Our starting design is an 88-residue minibinder that sits against an outer membrane protein from Selenomonadaceae, touching it with its N-terminal segment, a loop and its fourth helix.

Target: MNYLNKAAAAVLLTSSFFAAGCGQVHIGTVDSTRVQTEAPQIKAVIDEANAKLMEAQQEAQARFEASPNMTTEEAQQLQMETQRKMAGLNQMYTIQLQQKLDVAVQDIVKEKKLDIVLDSGTKKQPSVLTGGVDITDEVIGKLQ

Starting design: QFISIFDRYEKNPYAYMWSRVKKGGRLLREYLDYVVEEGLELTLEEIVENFIKILEEEEEKDEEIKETLRIYRKLLRYLRRERRKAEQ

Predicted complex (target, then binder):
């Protein structure tokens, strides 16, 4: 009994070739760092978002400088208003990015019959998904 | 500066996830938003394990929740297997 159990365990460890076919989860992976830097549509959204956030900060600074007698309460209200505007812009562009990513993966996941798509991780916390299908190049290709 | 979903990776390296089951994907994104908002530093295995527990605690499970559980239980088994390989 012990010899059969050890042999079975050794066979399983050496049989890491099992098909990514029926009865298993079909995982895709995306390197989000590469998407962020290599996909022109993503870079364009990020650039526009940064420009709009800069405009909001510059407008607030101009209003502050135009009011040399601004009270502490008025300055706090301006700061709160500006932070609320910037948070709204951030949320709007975040939603836009999420939508572009979902559209880009839709045909790929259907063609490859994937169940889930996960981030490949970062250098600090790399994903250990050795059995996944890397779809990063295809995602970038959809976001030209 | 714009803080994109990609820039949230320091706090949550799995900020983008797609799931074949639409309701399951939406619920996972809601959980991931909570993880980021609370500043939790979780591994992918911990995220999947916690998400499964959240779904298991639902008193009424429609077919989308059941299918999501099937997918994510398979994923958890896979992740545990990969971790054990890495520890050897």
């Amino acid at each position: 009994m012990n010899y059969l159990n050890k042999a079975a365990a050794a066979v399983l460890l050496t049989s890491s070739f099992f098909a990514a076919g029926c009865g298993q989860v079909h995982i895709g992976t995306v390197d989000s760092t590469r998407v962020q830097t290599e996909a022109p549509q993503i870079k364009a959204v990020i650039d526009e978002a940064n420009a709009k956030l800069m405009e909001a900060q510059q407008e607030a600074q101009a209003r502050f400088e135009a009011s040399p007698n601004m009270t502490t309460e008025e300055a706090q209200q301006l700061q709160m208003e500006t932070q609320r505007k910037m948070a709204g812009l951030n949320q709007m562009y975040t939603i836009q990015l999420q939508q572009k990513l979902d559209v880009a993966v839709q045909d790929i996941v259907k063609e490859k019959k994937l169940d889930i798509v996960l981030d490949s991780g970062t250098k600090k916390q790399p994903s250990v998904l050795t059995g996944g299908v890397d779809i990063t190049d295809e995602v970038i290709g959809k976001l030209q | 500066q714009f803080i994109s979903i990609f820039d949230r990776y320091e706090k949550n390296p799995y900020a983008y996830m797609w799931s074949r089951v639409k309701k399951g994907g939406r619920l996972l994104r809601e959980y991931l938003d909570y993880v980021v908002e609370e500043g939790l530093e979780l591994t992918l295995e911990e995220i999947v394990e916690n998400f499964i527990k959240i779904l298991e605690e639902e008193e009424e499970k429609d077919e989308e929740i059941k299918e999501t559980l099937r997918i994510y239980r398979k994923l958890l088994r896979y992740l545990r297997r990969e971790r054990r390989k890495a520890e050897q």

Every structure and outcome here is computed, and none has been confirmed by experiment.

The binder's Phe2, Ile5 and Phe6 lean on target helices. In its loop, Trp18 lies against target Val105, Val109 and Ile116 and pairs backbones with Val117, while binder Arg20 forms a salt bridge with target Asp115. Its fourth helix covers target Val25, Ile27, Ile116 and Leu129. Each round makes substitutions in the parent, the best binder so far.

Does p.Tyr14Val compromise recognition of the target? No, predicted recognition is essentially unaffected. This loop tyrosine only grazes target Asp119 and Gln125 to Ser127, so there is probably little to lose. Valine still brushes Asp119, and the parent stays.

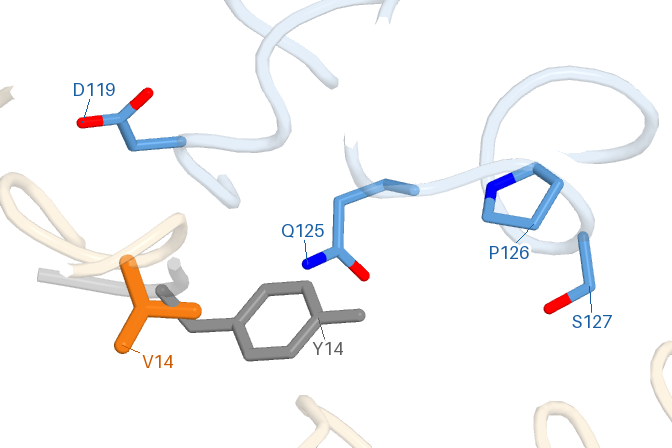
Substitution p.Tyr14Val, with the old side chain gray, the new one orange, and target Asp119, Gln125, Pro126 and Ser127 blue. Here and below, any dashes link polar atoms that lie close in one sampled model; a bond that most other predictions lack is treated as absent in the text.

Is binding preserved in the p.Tyr16Val + p.Ser19Arg variant? No, predicted binding is reduced. Binder Tyr16 rests on target Leu101 and hydrogen-bonds to Asp102, whereas valine, short and without a hydroxyl, meets Asp119. The new arginine, like the serine, only skims target Asp115, and binder Trp18 and Arg20 lose contacts. Either substitution could be responsible.

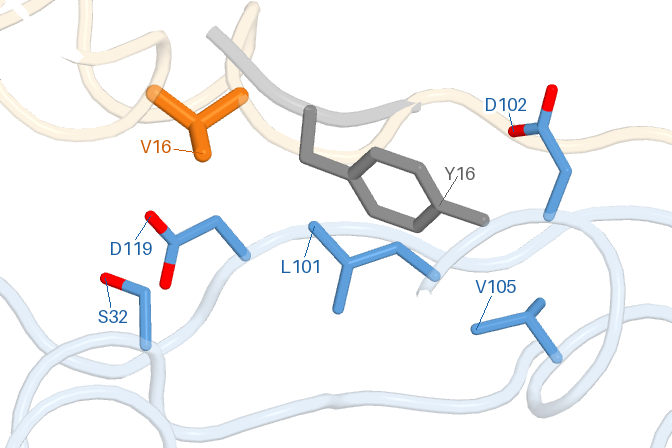
Substitution p.Tyr16Val near target Leu101, Asp102 and Asp119.

Should p.Asp7Ser + p.Tyr16Arg be avoided? Not necessarily; the pair is predicted to be neutral. Serine gives up only a faint touch on target Gln36. Arginine trades the tyrosine's contacts for a salt bridge with target Asp119, which may compensate as the binder shifts. The parent is unchanged.

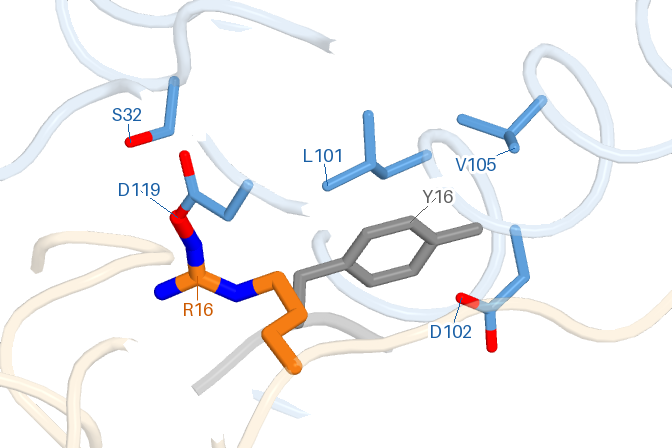
Substitution p.Tyr16Arg with target Leu101, Asp102 and Asp119.

Does p.Tyr9Lys + p.Ile71Val compromise recognition? No, modelled recognition is about the same. Where tyrosine has no lasting contact, lysine hydrogen-bonds to target Thr33 and Gly121 and forms a salt bridge with Asp119. Valine keeps the isoleucine's contact with target Ile116. Extra polar bonds need not bring a net gain, and neither substitution is kept.

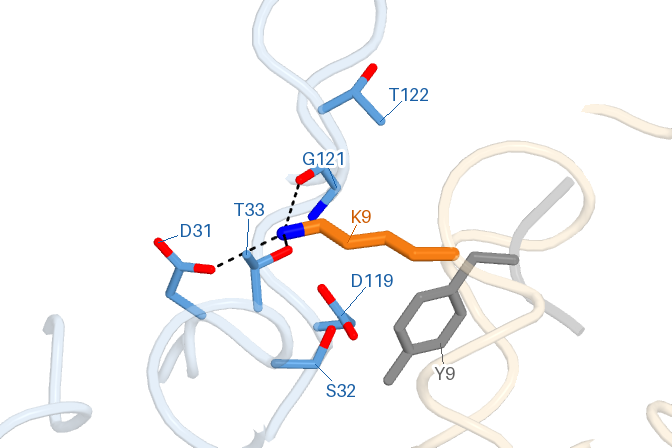
Substitution p.Tyr9Lys beside target Thr33, Asp119 and Gly121.

Is binding preserved with p.Leu42Ile? Yes, it is essentially preserved in the prediction. This loop leucine hardly reaches target Gln125, and isoleucine makes no consistent contact, suggesting a peripheral position. We keep the parent.

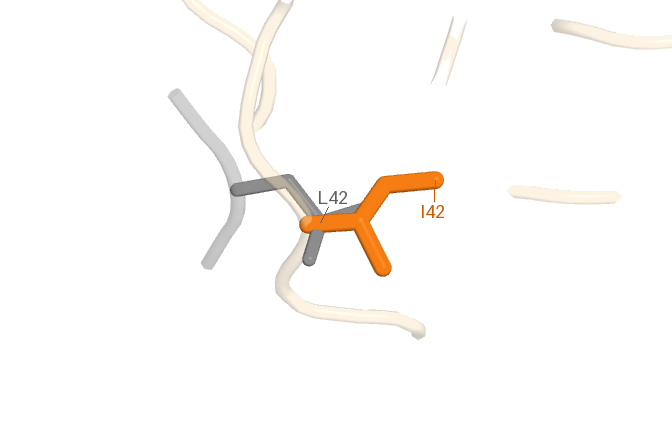
Substitution p.Leu42Ile, with no target residue close enough to draw.

Should p.Lys74Arg be avoided? No, it boosts predicted binding. From the fourth helix, lysine rests against target Val25; arginine keeps that contact and also reaches Gly23, perhaps because of its longer reach and broad guanidinium group. Binder Ile71 gains contact with target Asp115 too. This variant becomes the parent.

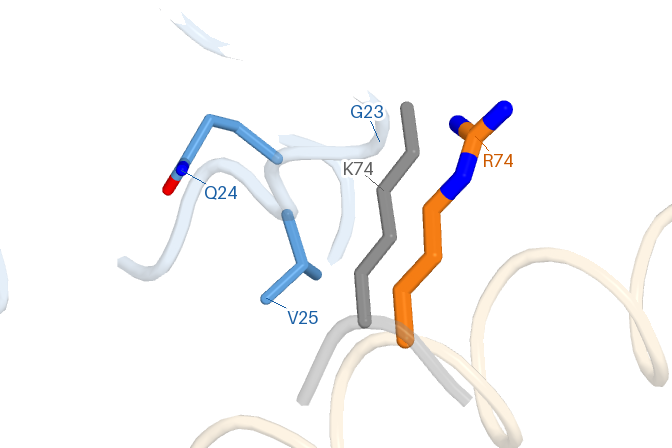
Substitution p.Lys74Arg beside target Gly23, Gln24 and Val25.

Does p.Leu75Val compromise recognition? Yes, predicted recognition is severely compromised. Leucine spans target Ile27 and Ile116, but valine reaches only Ile116. The binder shifts, and its Phe2 leaves target Ile46, Ala49 and Asn90. Valine branches close to the backbone, which suits helices poorly and may matter more than its size.

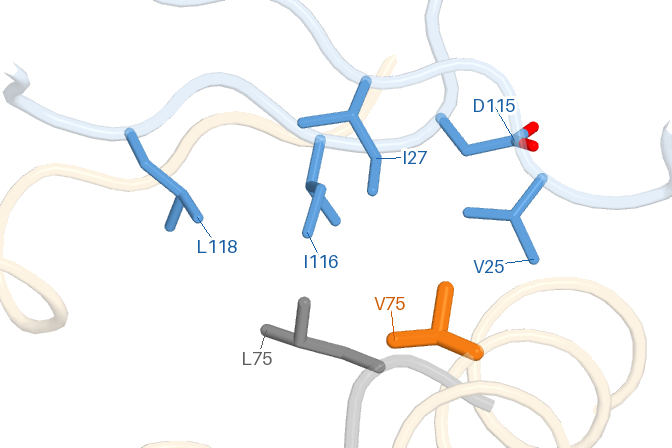
Substitution p.Leu75Val facing target Ile27, Ile116 and Leu118.

Is binding preserved with p.Tyr16Ser + p.Ser19Arg? No, predicted binding is greatly reduced. In the parent, Tyr16 engages target Leu101, Asp102 and the Asp119 backbone, while binder Ser19 grazes target Asp115. The variant cannot be placed reliably, so its contacts are unknown and we cannot divide the blame.

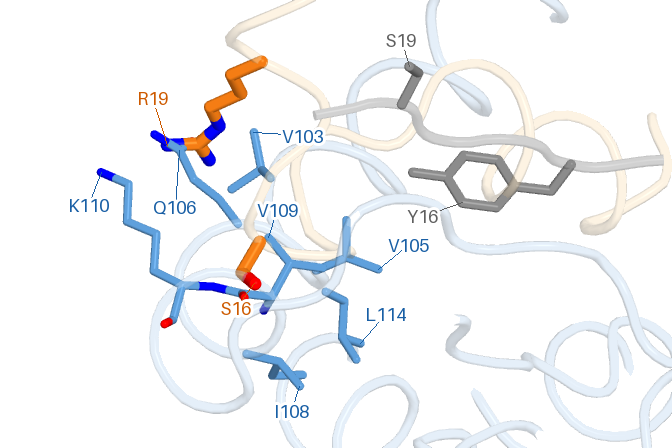
The p.Tyr16Ser + p.Ser19Arg variant laid onto the parent's pose, near target Val105, Gln106 and Val109.

Should p.Ile5Met + p.Leu75Ala be avoided? No, together they boost predicted binding. The binder repositions, with its residue 5 moving from target Thr94 and Gln98 to Met86, a plausible nonpolar partner for flexible methionine. Alanine only brushes the target isoleucines that leucine presses against, but its smallness may let the helix settle differently: binder Arg70 now hydrogen-bonds to the target's Gly23 backbone, and binder Ile71 meets target Val25. Neither substitution can be credited alone, and both join Arg74 in the new parent.

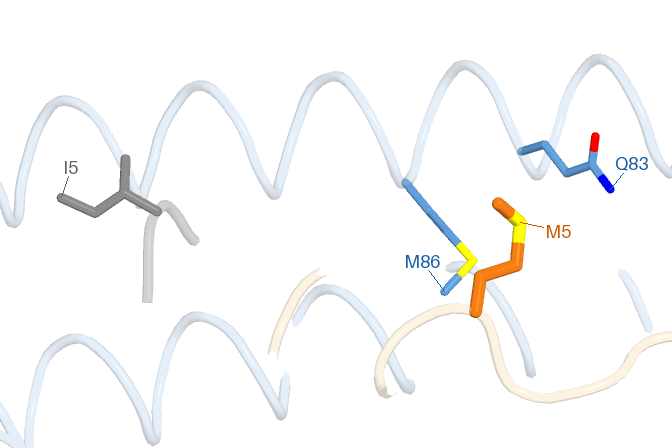
Substitution p.Ile5Met near target Gln83 and Met86, with the old binder laid onto the new pose.

Does p.Ser19Gly compromise recognition? Yes, modelled recognition suffers badly. Neither residue does more than skim the target around Asp115, yet the binder moves and its Trp18 loses target Val109 and Asp115. Glycine's backbone freedom may loosen the loop that presents this tryptophan.

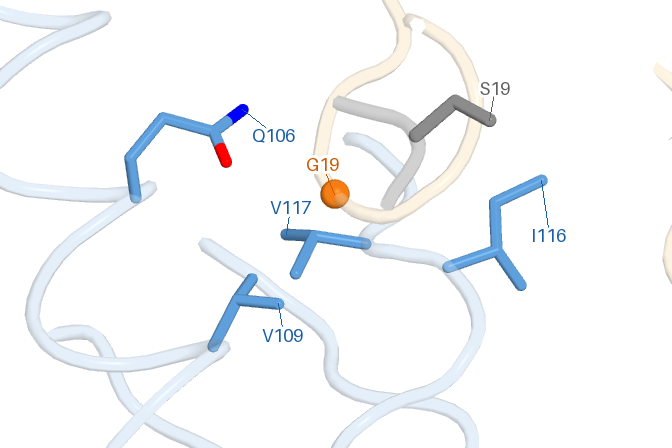
Substitution p.Ser19Gly near target Gln106, Val109 and Ile116, with the old binder laid onto the new pose.

Is binding preserved with p.Met5Phe + p.Tyr16Asn? No, it is predicted to fall. Phenylalanine exchanges target Met86 for Thr94, Leu97, Gln98 and Leu101. Asparagine hydrogen-bonds to target Asp119, abandoning the tyrosine's contacts with Leu101, Asp102 and Val105. In the shifted complex, binder Trp18 loses target Val109, Asp115 and Ile116, a likely cost that we cannot assign to either substitution.

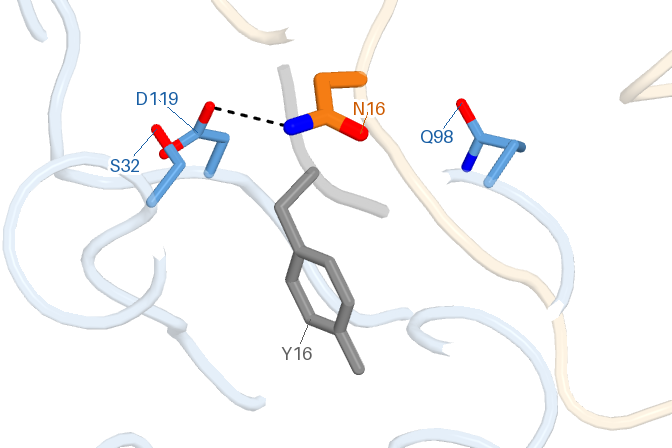
Substitution p.Tyr16Asn near target Ser32, Gln98 and Asp119, with the old binder laid onto the new pose.

Should p.Ala75Phe be avoided? Yes, predicted binding drops. The ring presses on target Val25, Ile27, Ile116 and Leu118, well beyond alanine's light touch. But the binder shifts, its Arg70 and Ile71 losing target Gly23 and Val25, respectively. Bulk here seems to gain local contact at its neighbours' expense.

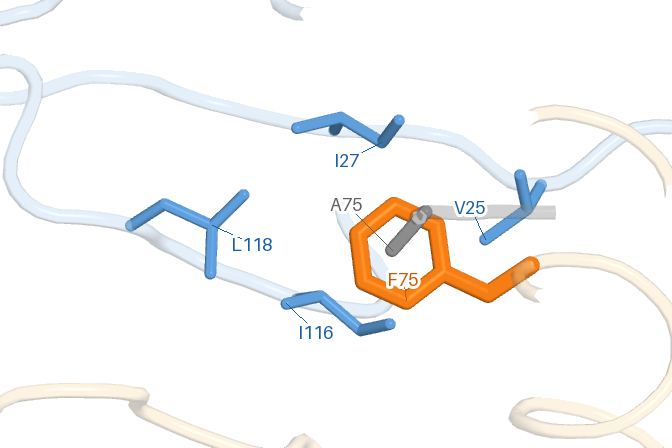
Substitution p.Ala75Phe among target Val25, Ile27, Ile116 and Leu118.

Does p.Glu67Arg + p.Glu82Arg compromise recognition? Yes, predicted recognition falls sharply. Binder position 67 has no stable contact either way. Binder Glu82, however, lies against target Leu129 and hydrogen-bonds to the backbone and side chain of Thr130. Arginine cannot accept hydrogen bonds as a carboxylate does, and loses these contacts. That makes it the likelier cause, though it is not tested alone.

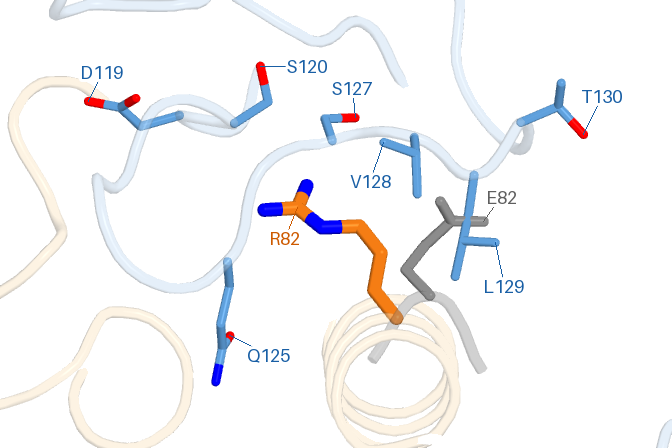
Substitution p.Glu82Arg with target Ser127, Leu129 and Thr130.

Is binding preserved with p.Ser19Ile? Yes, computed binding is essentially preserved. Isoleucine grazes target Asp115, as serine does, and also Ile116. Set beside glycine, this suggests that restraining the backbone matters more than having a hydroxyl. The parent retains serine.

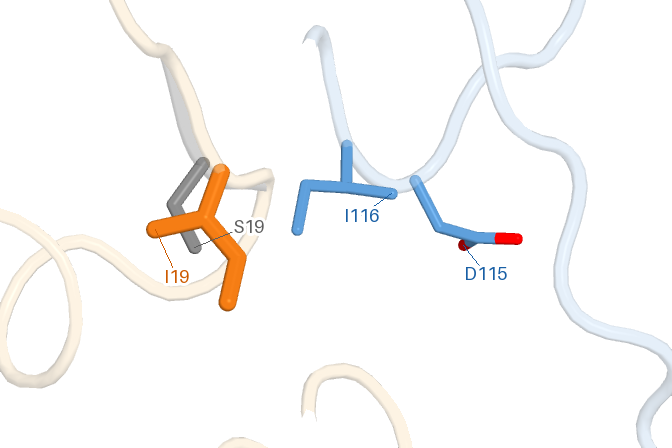
Substitution p.Ser19Ile beside target Asp115 and Ile116.

Should p.Phe2Lys + p.Glu82Asp be avoided? Not necessarily; the prediction is neutral. Aspartate keeps the carboxylate and its contacts with target Leu129 and Thr130. Lysine loses the phenylalanine's hold on target Ala60 and Gln79, but binder Ile3 and Met5 find new partners as the pose changes, perhaps compensating. The parent stands.

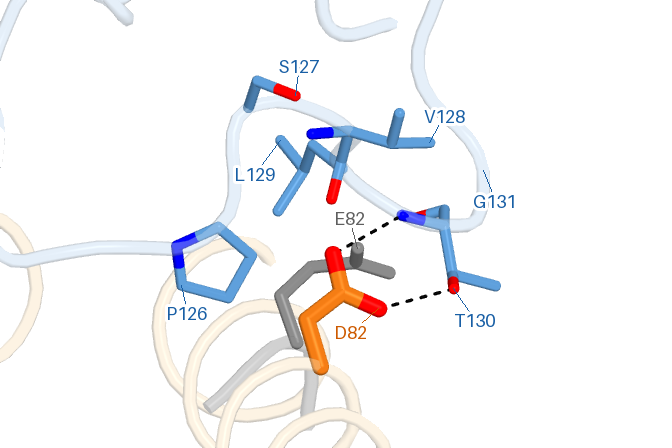
Substitution p.Glu82Asp beside target Leu129, Thr130 and Gly131.

Does p.Arg20Val compromise recognition? Yes, predicted recognition is heavily compromised. Arginine holds target Asp115 through packing, a backbone hydrogen bond and a salt bridge. Valine cannot supply the charge, a probable explanation, although no dependable arrangement emerges for us to inspect.

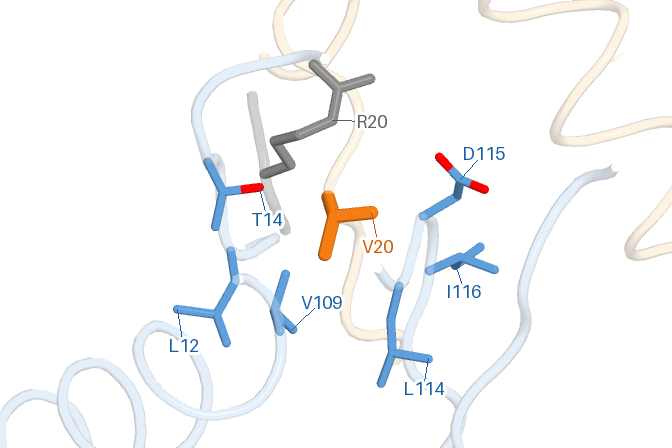
Substitution p.Arg20Val with target Leu114, Asp115 and Ile116.

Is binding preserved with p.Ser4Asp? Yes, expected binding is about the same. Although the binder shifts, neither residue engages the target consistently, which may be why the added charge is tolerated. It is not carried forward.

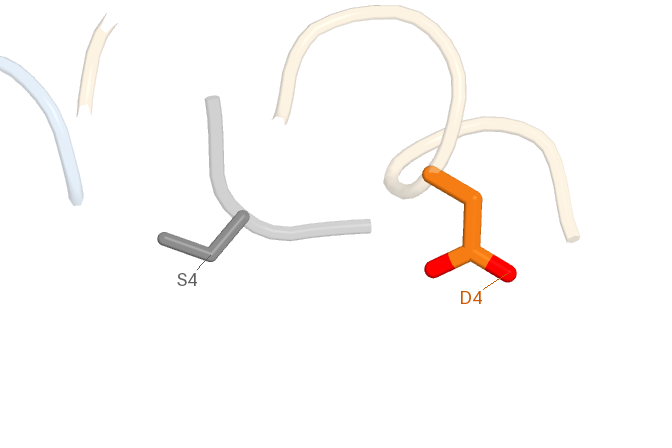
Substitution p.Ser4Asp, with the old binder laid onto the new pose and no target residue close enough to draw.

Should p.Lys11Ile be avoided? Not necessarily; it is neutral for predicted binding. Lysine has no regular partner, whereas isoleucine meets target Ala49 and Tyr93 in a shifted pose. The contacts do not explain why this added packing brings no gain, and the parent remains.

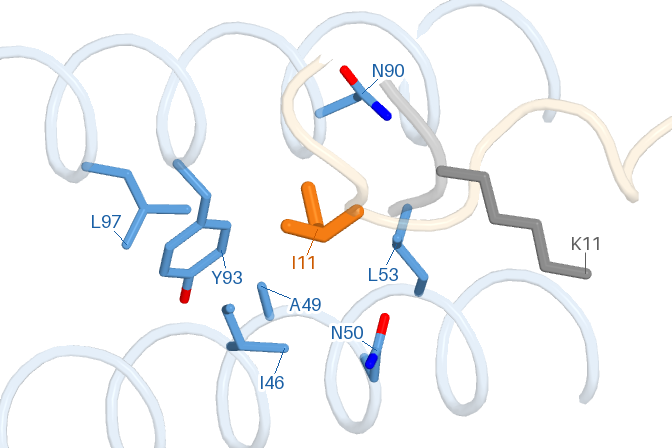
Substitution p.Lys11Ile near target Ala49 and Tyr93, with the old binder laid onto the new pose.

Does p.Arg74Lys compromise recognition? No, predicted recognition is largely unaffected. Lysine keeps target Val25 but loses Ile27. Arginine's earlier advantage may depend on the pose, since in this parent target Gly23 is engaged by binder Arg70 instead. Arg74 stays.

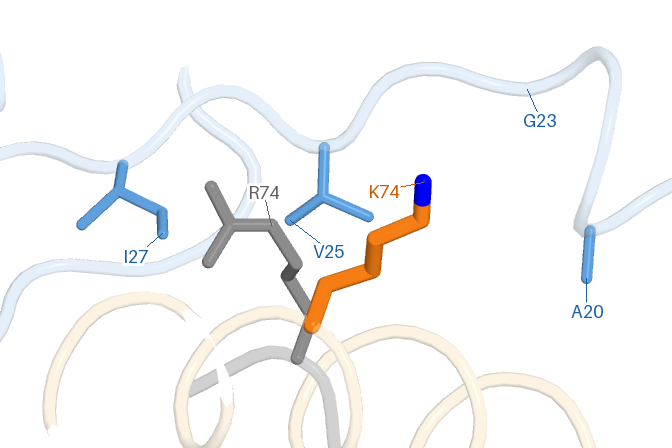
Substitution p.Arg74Lys beside target Gly23, Val25 and Ile27.

The best design overall carries p.Ile5Met + p.Lys74Arg + p.Leu75Ala. It is predicted to bind better than the starting design, with a confidently modelled interface.

Final design: QFISMFDRYEKNPYAYMWSRVKKGGRLLREYLDYVVEEGLELTLEEIVENFIKILEEEEEKDEEIKETLRIYRRALRYLRRERRKAEQ

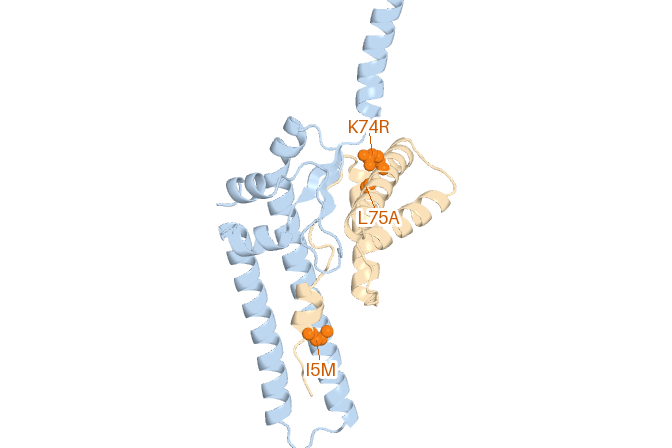
The final complex, with the target pale blue, the binder pale orange, and the substituted Met5, Arg74 and Ala75 side chains as orange spheres.

What, then, does this target want? The predictions favor a binder loop paired with the target backbone at Asp115 and Val117, offering a large aromatic, Trp18, to the hydrophobic surface there and a positive charge, Arg20, to Asp115. At binder position 16 they favor tyrosine against target Leu101, Asp102 and Val105, with arginine apparently tolerated, though every change there comes with another substitution. Position 19 accepts serine or isoleucine.

Along the fourth helix, they favor nonpolar and aromatic side chains, Ile71, Tyr72, Tyr78 and Leu79, over the target's hydrophobic patch around Ile27, Ile116 and Leu118. Binder position 74 suits arginine or, in the final pose, lysine, and position 82 suits a carboxylate facing target Thr130. Alanine at 75 is favored in company with methionine at 5, while much of the binder's N-terminal segment is forgiving.

The predictions argue against glycine at binder position 19, valine at 20, and valine or phenylalanine at 75. On the evidence of paired substitutions only, they also discourage valine, serine or asparagine at 16 and arginine at 19 or 82.